A helix that exposes alanines and a valine among polar amides sets a binder two tasks: to fit closely over small nonpolar side chains, and to offer hydrogen bonds to the polar groups it covers along with them. Such a helix and its flanking loops formed the site on this AMP-binding enzyme from the Terrabacteria group.

Target sequence: MIVDGWLATGDRMSTNGDGVLTFVGRTKQIIVHDGSNICPQEVEDALQEHPDVSGAVAVGIHDLVHGENVRAYVTLLPNDPAPTESELITFARDRIGYKAPTSIVVLDQLPLNATGKVNRVAIRAMANQAAS

Starting nanobody, numbered sequentially: QVQLQESGGGLVQAGGSLRLSCAASGSAISNQVTTWYRQAPGKQREWVATMDNEGGTVYASSVEGRFTLSRDNAKNTVYLQMNSLKPEDTAVYYCNLLDDDRFYWGQGTQVTVSS

All structures and binding outcomes were computed predictions, not measurements.

Initially, the nanobody's Val33, Thr35, Tyr37, Trp47, Asp52 and Phe103 lay along the target helix between Val121 and Gln129. Its Val58 reached the adjoining loop, while Asp100 and Asp101 met target Lys28. Each round began from the best design so far, called the parent.

Round 1 combined V33T, D100S and D101E, and underperformed in silico. In the parent, Val33 rested on target Val121, while Asp100 formed a salt bridge with target Lys28 and Asp101 lay against that lysine. Serine lacks the charge for that bridge, and threonine adds polarity to a nonpolar contact, but the variant could not be placed reliably enough to check either explanation.

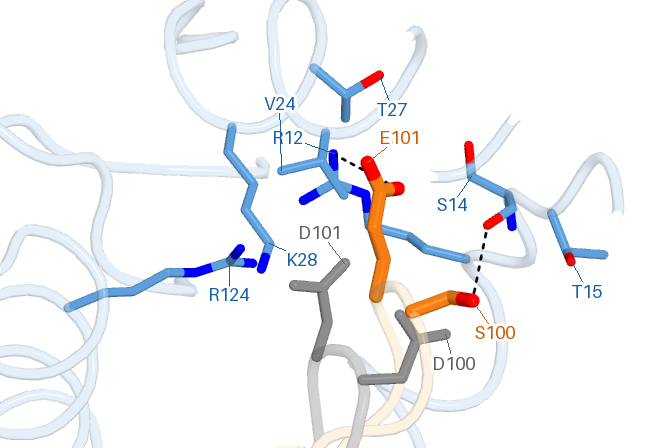
D101E and D100S near target Thr27, Lys28 and Arg124, with old side chains gray, new ones orange and target residues blue. Here and below, any dashes link polar atoms that lie close in one sampled model; only those that persist from model to model count as bonds in the text.

Round 2 paired D100E with F103R and was inferior by the score. Glutamate lengthened the acid serving target Lys28, and arginine replaced a ring resting on target Asn128. Either could have disturbed the fit, and the new pose was uncertain.

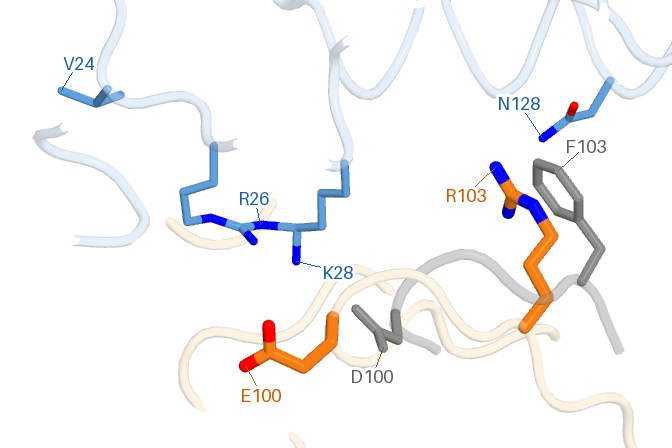
F103R and D100E with target Lys28 and Asn128.

In round 3, V58F and D101G underperformed in silico. Val58 had nestled against target Pro111, Asn119 and Ala122, where a phenyl ring may have been too bulky. Glycine also removed the side chain touching target Lys28. No dependable pose emerged.

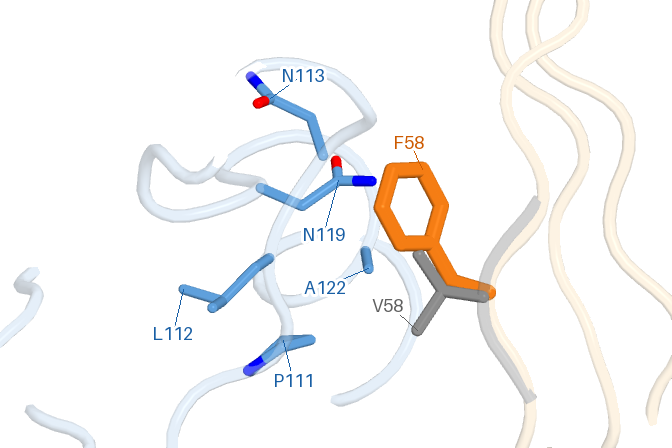
V58F superimposed beside target Pro111, Asn119 and Ala122.

Round 4 introduced T35I and V58N, which were superior by the score and entered the parent. Ile35 covered target Ala125, as threonine had. In CDR2, Asn58 kept valine's contacts with target Pro111 and Ala122 while adding hydrogen bonds to Asn119 and the Leu112 backbone. An amide can both donate and accept hydrogen bonds, which suits an exposed loop and probably explained the gain, although the changes were not separated.

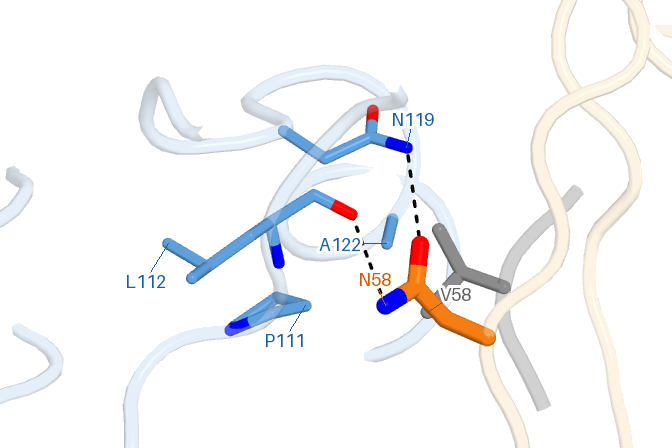
V58N with target Pro111, Leu112, Asn119 and Ala122.

Round 5 tried I35R with D52N and was far inferior by the score. In this parent, Asp52 hydrogen-bonded to target Asn119, and neutralizing it may have weakened that bond. Arginine meanwhile put a long, charged chain where isoleucine had covered target Ala125. The variant's placement was unreliable.

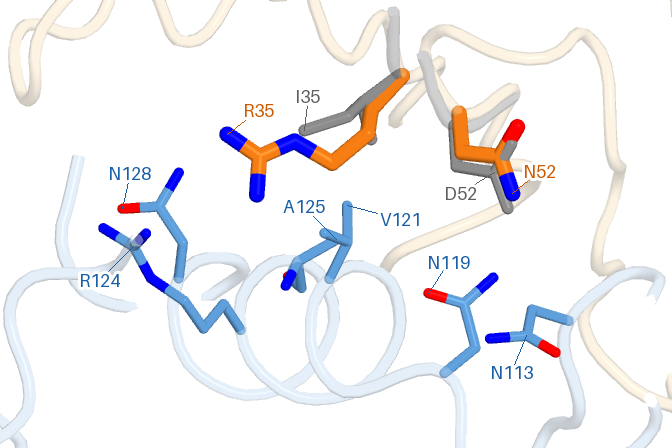
I35R and D52N superimposed near target Asn119 and Ala125.

With I35L, D52R and D101E, round 6 underperformed heavily in silico. The replaced residues had covered target Ala125, bonded to Asn119 and, for binder Asp101, touched Lys28 while forming a salt bridge with Arg124. Charge reversal at position 52 was chemically the harshest change, but without a trustworthy pose the cause stayed open.

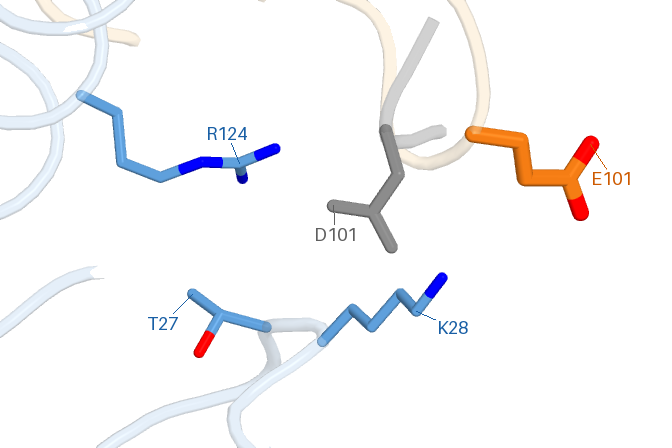
D101E superimposed near target Thr27, Lys28 and Arg124.

Round 7 tested D101Q alone, and it was far inferior by the score. Glutamine is longer than aspartate and neutral, so it could not preserve this CDR3 residue's salt bridge to target Arg124. The pose became uncertain, suggesting that this parent depended on a short acid here.

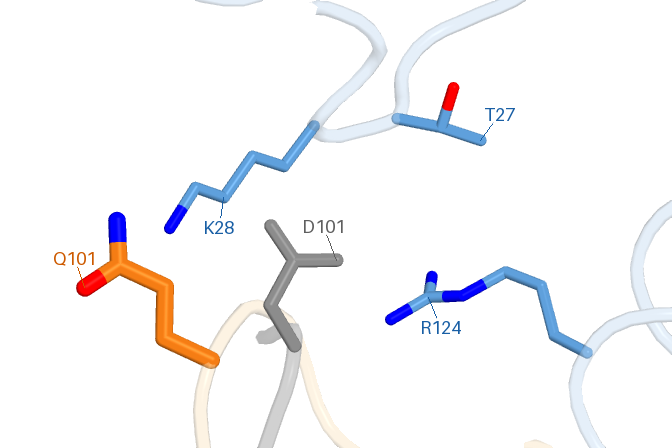
D101Q superimposed beside target Thr27, Lys28 and Arg124.

Round 8 brought D52Q, L98E and F103H, which underperformed badly in silico. Previously, Asp52 had bonded to target Asn119, Leu98 had grazed target Arg124, and Phe103 had leaned on target Asn128. With no credible model of the new contacts, the loss could not be assigned to one change.

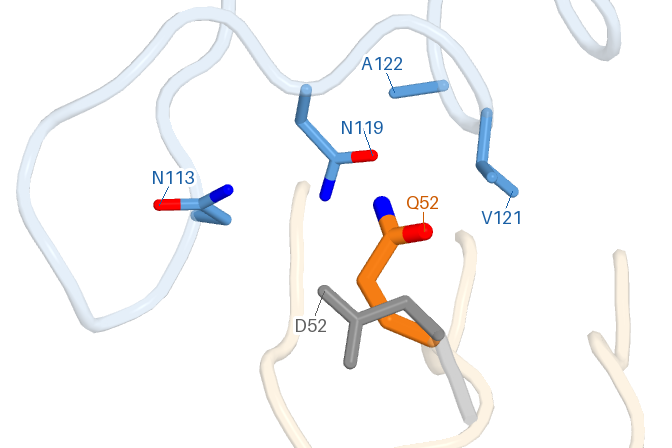
D52Q superimposed near target Asn113, Asn119 and Val121.

In round 9, G56T was far superior by the score and was carried forward. Gly56 in CDR2 had made no lasting contact, whereas threonine settled against target Asn113. This lone change probably worked by extending the interface along the loop already held by binder Asn58. Replacing a flexible glycine may also have steadied CDR2.

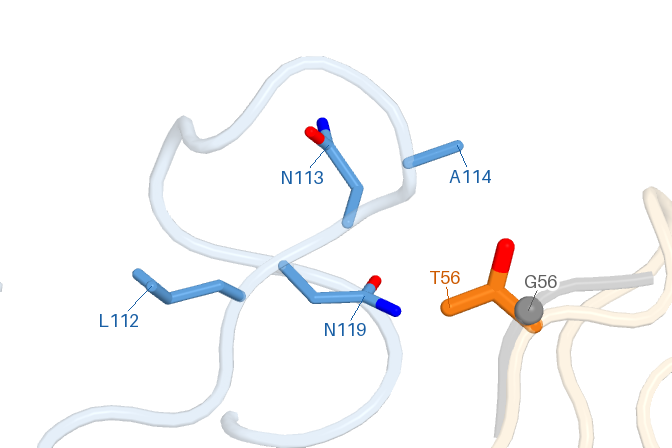
G56T with target Leu112, Asn113 and Ala114.

Round 10 combined T50H and N96I and proved far inferior by the score. Thr50 had sat against target Ala122, while Asn96 only brushed target Asn128. A histidine ring may not have fitted so near the helix, though no reliable pose was available to show it.

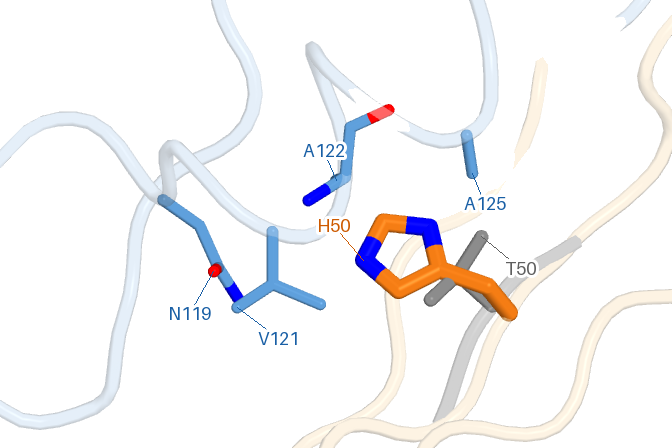
T50H superimposed beside target Val121, Ala122 and Ala125.

Round 11 joined the reversion I35T to L98E and F103L, and outperformed the parent in silico, replacing it. Thr35 still covered target Ala125 and Leu103 still met target Asn128, but Glu98 gave up leucine's contact with target Arg124. Elsewhere, binder Thr50 shifted from target Ala122 to Ala125, Tyr37 lost its hydrogen bond to target Asn128, and Trp47 lost its packing against target Gln129. These contacts did not explain the gain. L98E had also appeared in round 8, a reminder that a losing combination does not condemn each member.

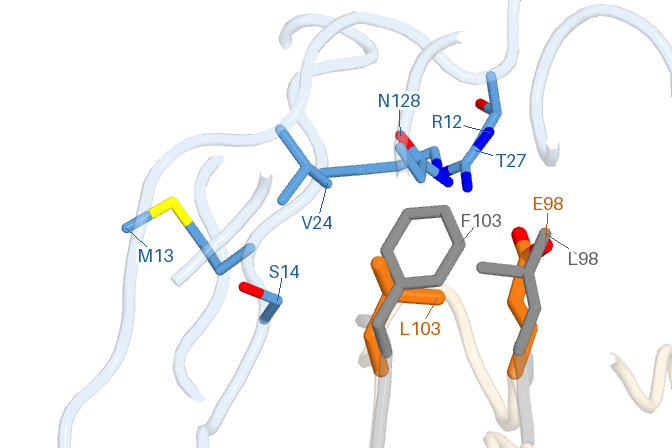
F103L and L98E superimposed near target Val24, Thr27 and Asn128.

Round 12 made D99R, which was about level by the score and was not kept. Neither side chain engaged the target steadily, probably explaining why even a charge reversal in CDR3 mattered little.

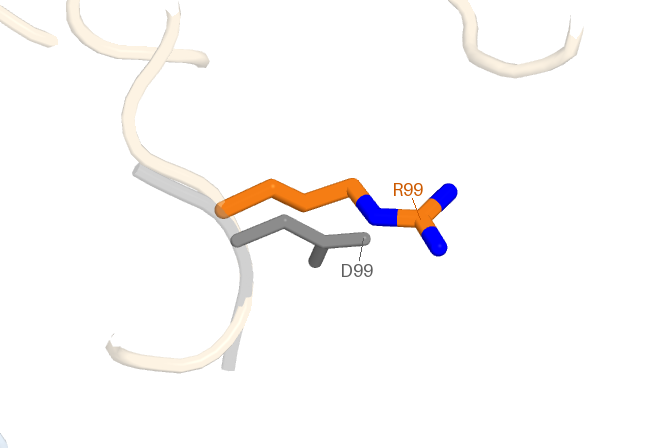
D99R, with no target residue close enough to draw.

In round 13, N58S, R102T and L103Q underperformed by a wide margin in silico. Ser58 merely skimmed the target and lost the hydrogen bonds to its Leu112 backbone and Asn119. Gln103 gained one to target Asn128, and position 102 stayed out of contact. In the framework, Tyr37 lost packing against target Ala125, and Arg45 traded a hydrogen bond to the target's Ala131 backbone for contact with Ser132. Serine's shorter reach was a likely cause, though it was not tested alone.

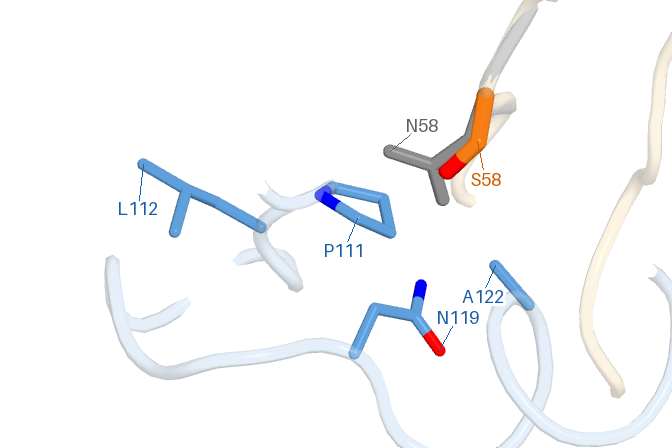
N58S with target Pro111, Leu112, Asn119 and Ala122.

Round 14 tested S30I, which roughly matched the parent in silico and was left behind. This CDR1 position made no stable target contact before or after, so the added nonpolar surface apparently had nothing to cover.

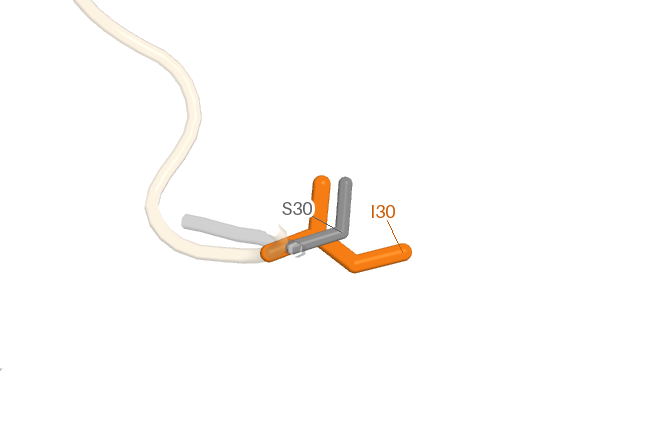
S30I, with no target residue within drawing range.

Round 15 paired S30I with N31D and was essentially tied by the score, so the parent stood. Both CDR1 positions remained off the interface, and the new charge found no steady partner on the target.

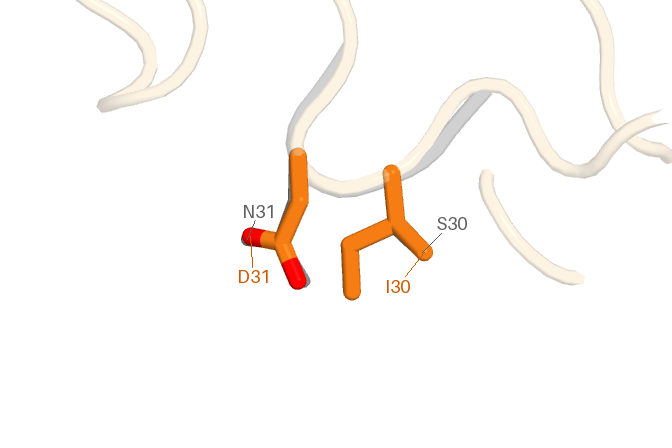
S30I and N31D superimposed, with no target residue nearby.

In round 16, N31D and D99R performed about equally to the parent in silico and were not adopted. Neither position held the target before or after. Binder Trp105 gained a hydrogen bond to the backbone of target Ser132, without evident benefit.

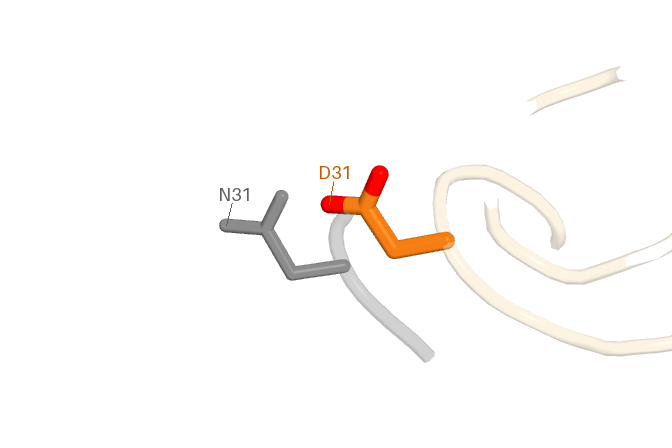
N31D, with no target residue near enough to show.

Round 17 combined R102K, L103V and Y104I and was inferior by the score. Positions 102 and 104 made no consistent target contact in either design. Val103 lost leucine's contact with target Asn128, and binder Tyr37 also stopped packing there, suggesting that valine was too short to support this patch.

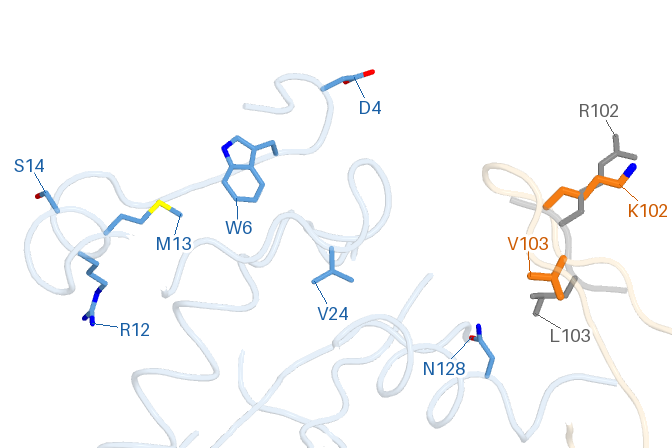
L103V and R102K with target Arg12, Val24 and Asn128.

The best design was therefore that of round 11, which carried G56T, V58N, L98E and F103L. It was far superior to the start by the score, and its interface was predicted with confidence.

Final sequence: QVQLQESGGGLVQAGGSLRLSCAASGSAISNQVTTWYRQAPGKQREWVATMDNEGTTNYASSVEGRFTLSRDNAKNTVYLQMNSLKPEDTAVYYCNLEDDDRLYWGQGTQVTVSS

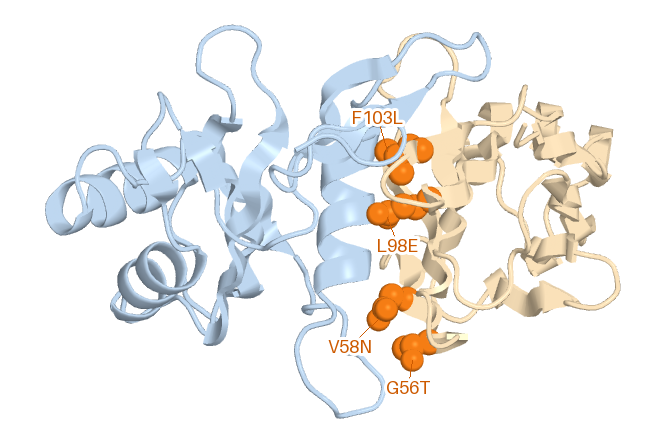
The final complex, with the target pale blue, the binder pale orange and side chains that differ from the start as orange spheres.

Against this target, the predictions favored compact binder side chains over the helix, with Val33 on target Val121, and Thr35 and Thr50 on target Ala125. The framework aromatics Tyr37 and Trp47 supplied packing and hydrogen bonds between target Ala125 and Gln129. Around the edges, binder Arg45 bonded to the target backbone at Gln129 and Ala131, Ser61 to target Asp108, and Glu64 to target Gln109.

At the target loop, they favored small polar residues in CDR2: Thr56 against target Asn113, the clearest single gain, with Asn58 bonding to target Leu112 and Asn119, and Asp52 also engaging that asparagine. Position 103 appeared to suit a nonpolar side chain long enough to reach target Asn128. Asp101 seemed worth retaining, although it was not among the final contacts.

The predictions argued against bulky replacements at binder positions 35, 50 and 58, shortening Asn58, and replacing Asp52 or Asp100, though that evidence came only from combined changes. The changes tried at positions 30, 31 and 99, away from the interface, offered no clear predicted benefit.